The target is the ferric iron ABC transporter of Gammaproteobacteria, or possibly a single domain of it. The site considered here is a stretch of surface made mostly of loops, with contributions from helices and a strand, and it mixes hydrophobic, polar and charged residues. The binder is a helical minibinder of 63 residues. All structures and binding effects described here are computed, not measured.

Target sequence: MSRTLTVKDLTCKYEDQVVLESLSLKVKKGEIVCLLGASGCGKTTLLKAISGLLPLSAGRIKLNGNVIDDGKHWTPPEQRNIGMIFQDYALFPHLTVAENICFGIRDLAKEVQKERVEQMLEMVHLQDLGDRYPHQLSGGQQQRVAIARSLAYKPDLLLLDEPFSNIDTQVRHKLISQIRDIFKKRVLRRSL

Starting binder sequence: MSLEEEQKKEMEELVEEYKKGSDEDEKEKARNRLDRLYLRYMYLNGNYEKFYKAYKKAKKEVR

This is the structural model for those sequences.
């Protein structure tokens, strides 16, 4: 069975306090994992460890079969090919929708950037809005631009920081359903 | 060293990789890695402003 992410016996400390202890997690290829939990339950620490922004005390992380952190071997965060979606949609207000989407692929040829932006806008159902600025969009449209930006460089793994811990289950399910519809993939919800 | 100081140091290291690059492909990769690193930091802070000064400074050095 092919796996996108494998976390084995992960232990992380923050200021000498163990925050995660012996945590294991597997994500299959083609799955999207939505982490759920209250702030302070170790969710943010797990996201930081997987993203390469927090060192491991013990354990191992693999992405697409390659070790990205085992305490000795360490892949820089920007090379891990992981997409992330913010709670606040943190769009650049001074950039257009198209410019926001291509922010992480500026090293590609301009023709490729244009094609990728068109593909991403179609995927999130915003085909004609590339020249708009964030303030001209609804919150739901801004969310879709943030999704498109996170997918534009074709990440191997998409991490969703559940921004709705204080929101009822129906709203949470609607968001997950929108993500599933956009990607036509199986969505797996995980609790820590 | 604080986590914030470590993250700023990572941006500075990418600037040094840009300066050491032997060809334009290596330099362009370093520029893009800087953009992707900044996006990752935006995620953790929930807004674009916290590391924006450091990012803008680094971007000027890798033009």
């Amino acid at each position: 069975m092919s796996r996108t992410l494998t976390v084995k016996d992960l232990t992380c400390k923050y200021e000498d306090q163990v925050v995660l202890e012996s945590l294991s997690l597997k994500v299959k290829k083609g799955e999207i994992v939505c982490l759920l939990g209250a702030s302070g339950c170790g969710k943010t620490t797990l996201l930081k460890a997987i993203s390469g922004l927090l060192p491991l005390s013990a354990g191992r992380i693999k992405l697409n079969g390659n070790v990205i952190d085992d305490g000795k071997h360490w892949t820089p965060p920007e090379q891990r090919n992981i997409g992330m979606i913010f709670q606040d949609y943190a769009l650049f207000p001074h950039l257009t929708v198209a410019e926001n989407i291509c922010f992480g692929i500026r090293d590609l040829a301009k023709e490729v950037q244009k094609e990728r932006v068109e593909q991403m806008l179609e995927m999130v159902h915003l085909q004609d809005l590339g020249d708009r600025y964030p303030h001209q969009l609804s919150g739901g449209q801004q969310q879709r631009v943030a999704i498109a930006r996170s997918l534009a460089y074709k990440p191997d793994l998409l991490l969703l920081d559940e921004p709705f811990s204080n929101i009822d289950t129906q709203v949470r399910h609607k968001l997950i359903s929108q993500i599933r519809d956009i990607f036509k993939k199986r969505v797996l919800r995980r609790s820590l | 060293m604080s986590l914030e100081e470590e993250q700023k140091k990572e941006m500075e290291e990418l600037v040094e990789e840009y300066k050491k690059g032997s060809d334009e492909d290596e330099k362009e990769k370093a520029r893009n890695r800087l953009d992707r690193l900044y996006l990752r930091y935006m995620y953790l802070n929930g807004n674009y402003e916290k590391f924006y000064k450091a990012y803008k400074k680094a971007k000027k050095e890798v033009r």

The starting design has no reliably modelled position on the target, and it serves at first as the best design so far. Each variant is made from, and compared with, the best design so far. Every swap is in the binder.

The M42L variant, altered in helix 2, is predicted to bind less strongly than the starting design. The swap trades a flexible hydrophobic side chain for a shorter, branched one. Neither design settles into a dependable pose, so contacts cannot explain the drop, and M42 stays.

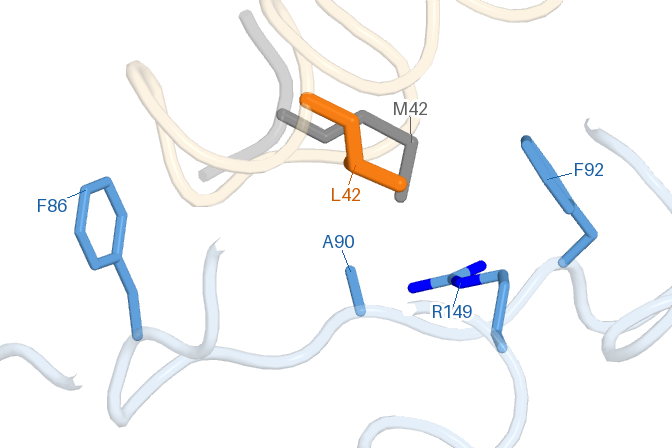
The M42L swap is shown near target F86, A90, F92 and R149, with the old side chain in gray, the new one in orange and target residues in blue, as in the other close-ups. Throughout, dashed lines are the polar contacts of just the one model drawn; only those that persist from model to model count as bonds in the text.

When L44Y is put into helix 2, predicted affinity for the target holds. Tyrosine brings an aromatic ring and a polar hydroxyl, but the binder's placement remains uncertain, and no contact can be assigned to either side chain. The swap is not kept.

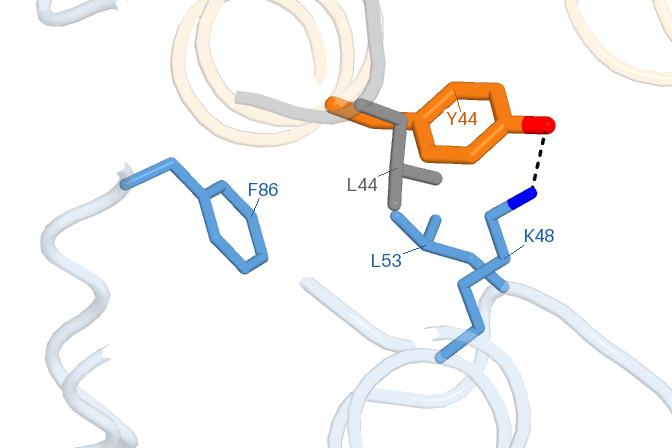
The L44Y swap is shown with target K48, L53 and F86.

E6R, in helix 1, gives what is expected to be a better binder than the best design so far. Where the glutamate version has no dependable pose, the arginine can be placed, brushing target G52, L53, P55 and W74. Such light contact hardly explains the gain, although a long, positive side chain may suit this surface better than an acidic one. E6R is carried forward.

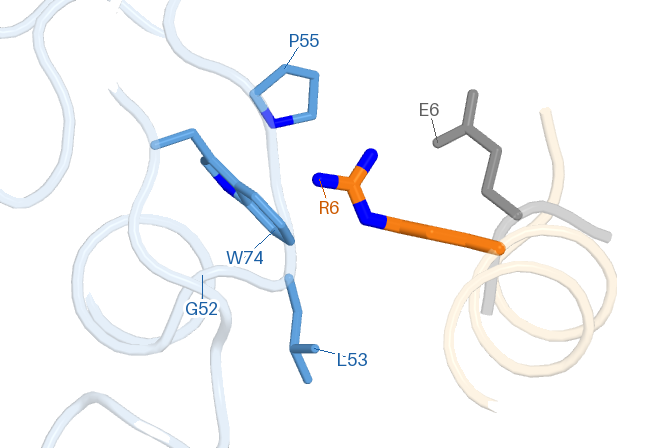
The E6R swap is shown with target G52, L53, P55 and W74.

For variant Y48E, in helix 3, computed affinity is about level with that of the best design so far. The tyrosine lies against target F92 and P93, whereas the glutamate finds no lasting partner. Binder Y38 and Y55 also leave target F103, while binder L3 comes to rest on target L53 and binder N45 forms a hydrogen bond to target K48. These losses and gains may roughly cancel, and Y48 is retained.

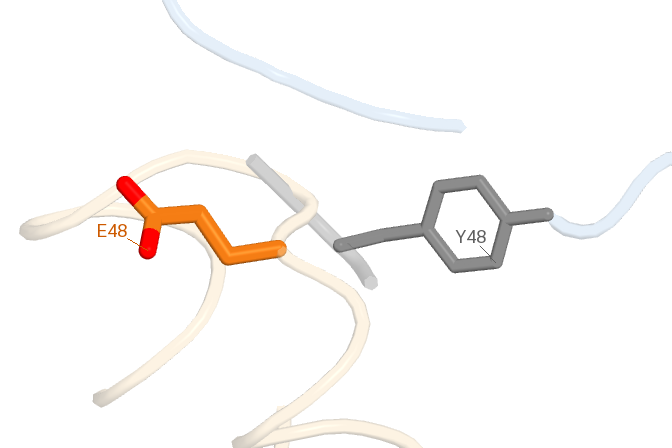
The Y48E swap is shown with the old binder laid onto the new pose, and no target residue is near enough to be drawn.

Binding of the E10R variant, changed in helix 1, is predicted to be stronger than that of the best design so far. The glutamate only grazes target W74 and P77, but the arginine rests on target P76 and forms a salt bridge with target E78. Putting a positive charge in place of a negative one near this acidic residue is the likely benefit. The gain comes despite the loss of binder R33's own salt bridge to E78, binder R40's hydrogen bond to the backbone of target S51, and binder Y43's packing against target R149. E10R is carried forward.

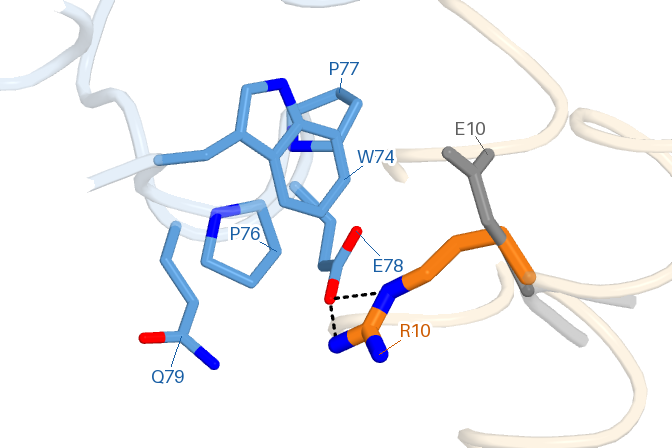
The E10R swap is shown with target W74, P76, P77, E78 and Q79.

The Y52R variant, altered in helix 3, seems in the model to bind about as strongly as the best design so far. Neither side chain keeps a steady hold on the target, which fits the indifference to a new charge here. Binder R40 loses its contact with target P77 at no evident cost. The swap is not kept.

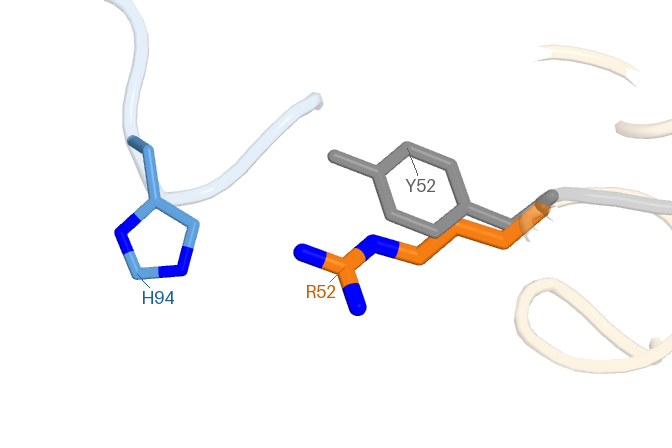
The Y52R swap is shown with target H94.

When Y52W is put in at the same position, predicted affinity holds. The larger tryptophan ring reaches target H94, which the tyrosine does not, yet the added contact brings no clear benefit. With tyrosine, arginine and tryptophan faring alike, position 52 appears peripheral in this design. Y52 stays.

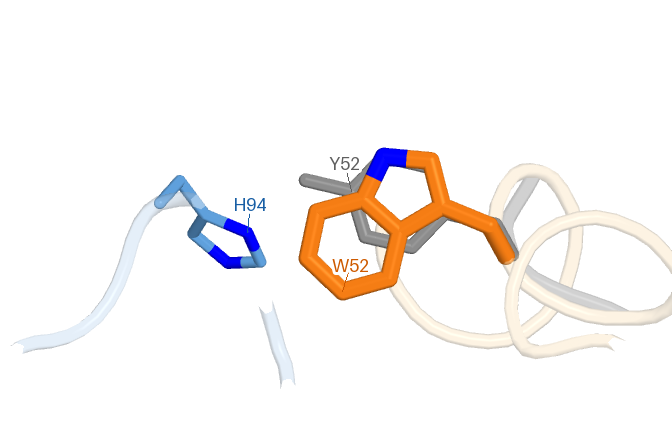
The Y52W swap is shown with target H94.

L44F, in helix 2, yields a binder predicted to outperform the best design so far. The leucine sits against target K48, L53, M84 and F86. Phenylalanine keeps these partners and extends to target T44, L47 and S51, while binder Y48 gains contact with target F92. The larger ring probably fills this mostly hydrophobic hollow more completely. Tyrosine makes no difference here in the earlier variant, but that design lacks a dependable pose, so the comparison cannot show whether the hydroxyl is unwelcome. L44F is carried forward.

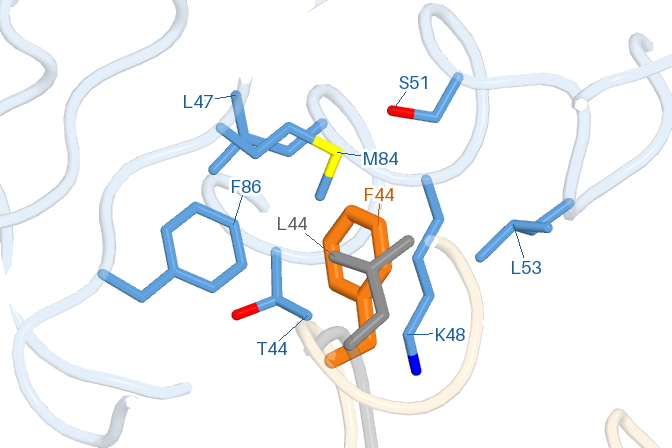
The L44F swap is shown with target T44, L47, K48, S51, L53, M84 and F86.

For variant R6I, in helix 1, computed affinity is lower than that of the best design so far. The arginine by now lies against target P55, and the shorter, branched isoleucine makes no steady contact. Since arginine fares better than both glutamate and isoleucine, its reach, its positive charge or both seem to matter. R6 is retained.

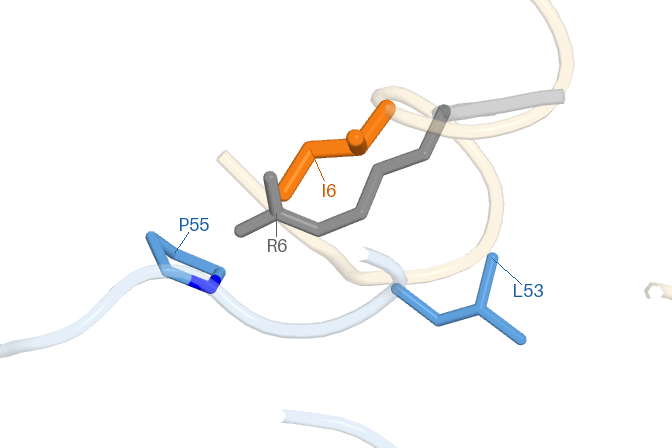
The R6I swap is shown with target L53 and P55.

The variant combining R10Q in helix 1 with Y41F in helix 2 is predicted to bind more weakly than the best design so far. Neutral glutamine gives up the arginine's salt bridge to target E78 and its packing on P76, and merely skims target G52, W74 and P77. Position 41 rests on target L53 with or without its hydroxyl. Binder R33 regains a salt bridge to E78, while binder R40 loses a hydrogen bond to the backbone of target R80. Loss of R10 is the more plausible cause, given the effect of E10R alone, but this variant does not separate the swaps. Neither is kept.

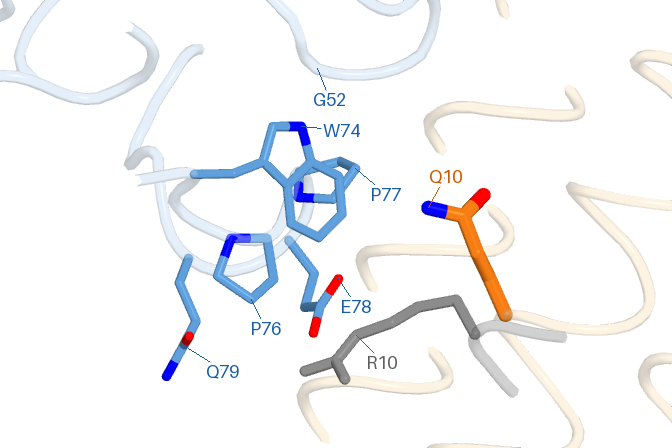
The R10Q swap is shown with target G52, W74, P76, P77, E78 and Q79.

The Y43P variant, altered in helix 2, is modelled as binding more strongly than the best design so far. The tyrosine packs against target M84 and F86 and forms hydrogen bonds to target R149 and S150, whereas the proline keeps only F86. Binder F44 also loses target S51, and binder Y48 leaves target F92 and P93. The contacts therefore do not explain the gain. Proline often disrupts helices, but near the end of this one it may fix a useful backbone shape or relieve crowding. Y43P is carried forward.

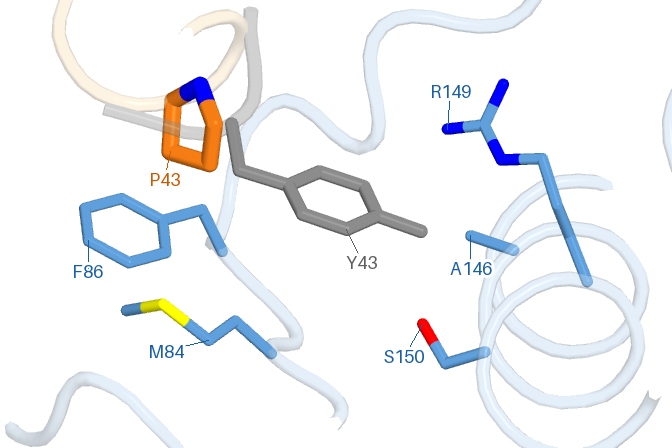
The Y43P swap is shown with target M84, F86, A146, R149 and S150.

When D35Y is put into helix 2, predicted affinity falls sharply. The aspartate lies against target F103, and the tyrosine touches both F103 and target R106. The added contact does not account for so large a drop, though a bulky ring may be hard to accommodate where the helix passes close to this target loop. The swap is rejected.

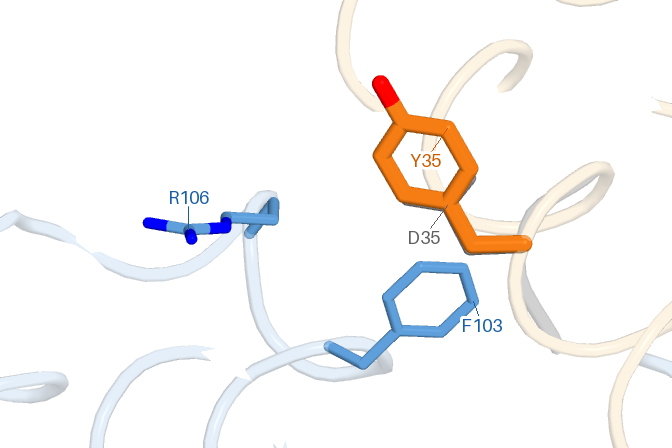
The D35Y swap is shown with target F103 and R106.

D35N and R40T, together in helix 2, give what is expected to be a better binder than the best design so far. Asparagine is about the size of aspartate and keeps the packing on target F103, but its neutral amide can donate a hydrogen bond, and it forms one with the F103 backbone. At position 40, the arginine packs against target S51, L53 and I82 and bonds to the backbone of target P77, R80 and I82, while the small threonine touches only L53. Elsewhere, binder N32 gains contact with target I105, and binder R36 exchanges a hydrogen bond to the backbone of target G104 for one to target N81. The helix may sit more comfortably with these side chains, but neither swap can be credited alone. Both are carried forward.

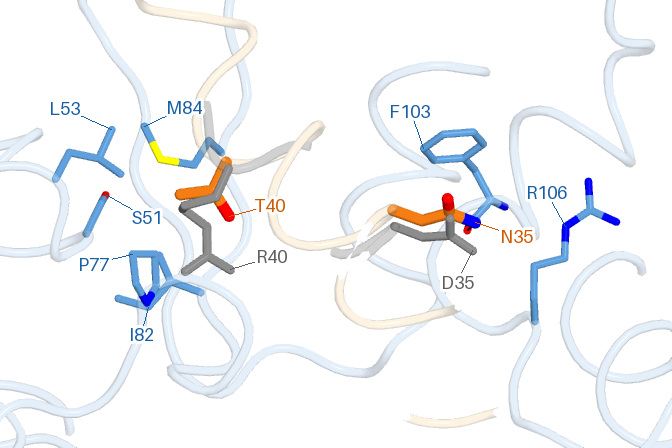
The D35N and R40T swaps are shown with target S51, L53, P77, I82, M84, F103 and R106.

For the variant with Y38W in helix 2 and Y55A in helix 3, computed affinity is far below that of the best design so far. Tryptophan at position 38 lies against target F92, as the tyrosine does, whereas alanine at position 55 loses the tyrosine's contact with target F103. Binder E28 picks up target R106, and binder R33 leaves target Q79. Removing the aromatic cover from F103 is a plausible cause, but the bulk of the tryptophan could also be responsible. Neither swap is kept.

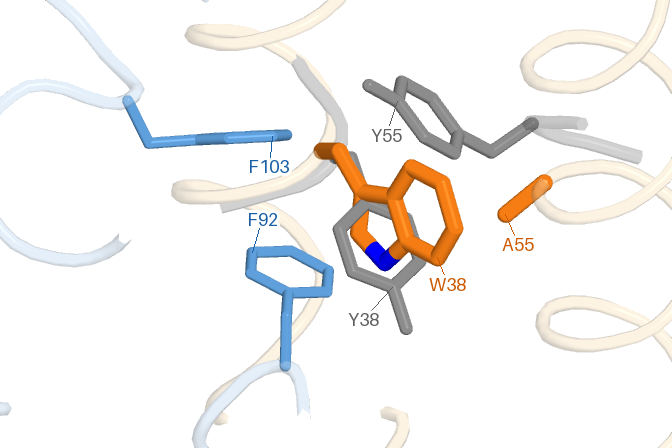
The Y38W and Y55A swaps are shown with target F92 and F103.

Binding of the Y38L variant, changed in helix 2, is predicted to be on par with that of the best design so far. Leucine keeps the contact with target F92 and also touches target F103, so a nonaromatic hydrophobic side chain appears sufficient here. This tolerance of a smaller residue does not establish whether the larger tryptophan fits. Y38 stays.

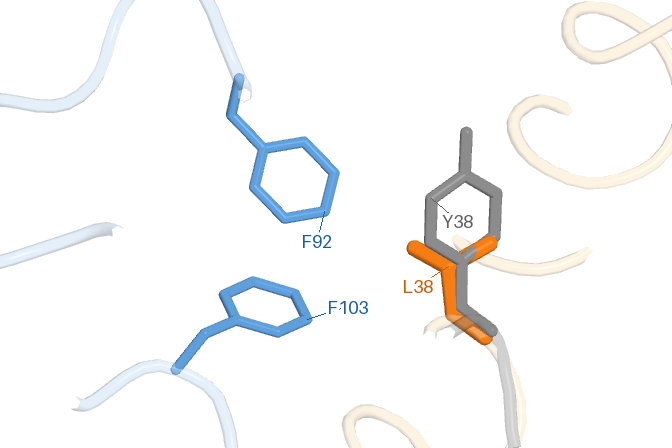
The Y38L swap is shown with target F92 and F103.

The N47L variant, altered in the loop between helices 2 and 3, is predicted to bind less strongly than the best design so far. The asparagine has no lasting target contact, while the leucine rests on target K48 and L53. Binder R6, E28 and Y38 gain contacts with target W74, R106 and F103, respectively, but binder R33, L37 and Y52 lose theirs with target Q79, E78 and F92. Asparagine often supports turns, so replacing it may alter the loop and shift the binder at a cost that outweighs the new packing. N47 is retained.

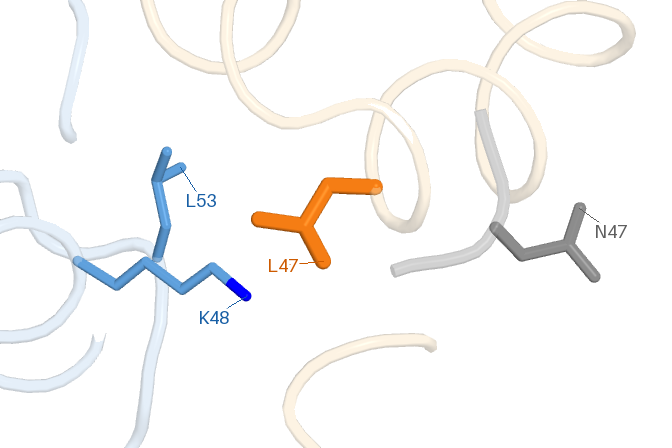
The N47L swap is shown with target K48 and L53, with the old binder laid onto the new pose.

The best design overall carries E6R, E10R, D35N, R40T, Y43P and L44F. It is predicted to bind far better than the starting design, and its interface is modelled with confidence.

Final binder sequence: MSLEERQKKRMEELVEEYKKGSDEDEKEKARNRLNRLYLTYMPFNGNYEKFYKAYKKAKKEVR

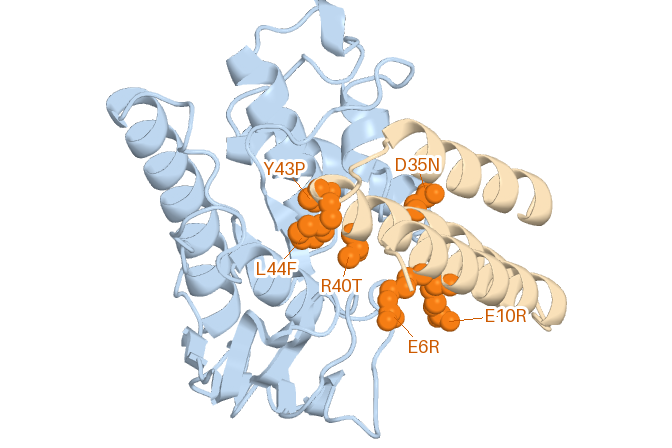
The whole final complex is shown with the target in pale blue, the binder in pale orange and the side chains that differ from the start as orange spheres.

The predictions favor a binder that lays helix 2 across the site, with support from helices 1 and 3. They favor phenylalanine at binder position 44, in the hollow lined by target T44, L47, K48, L53, M84 and F86, with proline beside it at position 43. In helix 1, they favor arginine at position 6, against target P55, and at position 10, where it pairs with target E78. Target F92 and F103 are covered by hydrophobic side chains, including binder Y38, L39, M42 and Y55, and leucine serves as well as tyrosine at position 38. Along the target loop from F103 to D107, binder N32 and N35 supply hydrogen bonds from compact amides, with N35 favored in combination with a small threonine at position 40.

The predictions argue against acidic residues at binder positions 6 and 10, isoleucine at 6, a bulky ring at 35, leucine at 47 and, with less structural support, leucine at 42. They also disfavor the pairs R10Q with Y41F and Y38W with Y55A. Added contact alone is a poor guide on this surface, since some variants gain contacts and are predicted to bind more weakly, while others shed them and improve.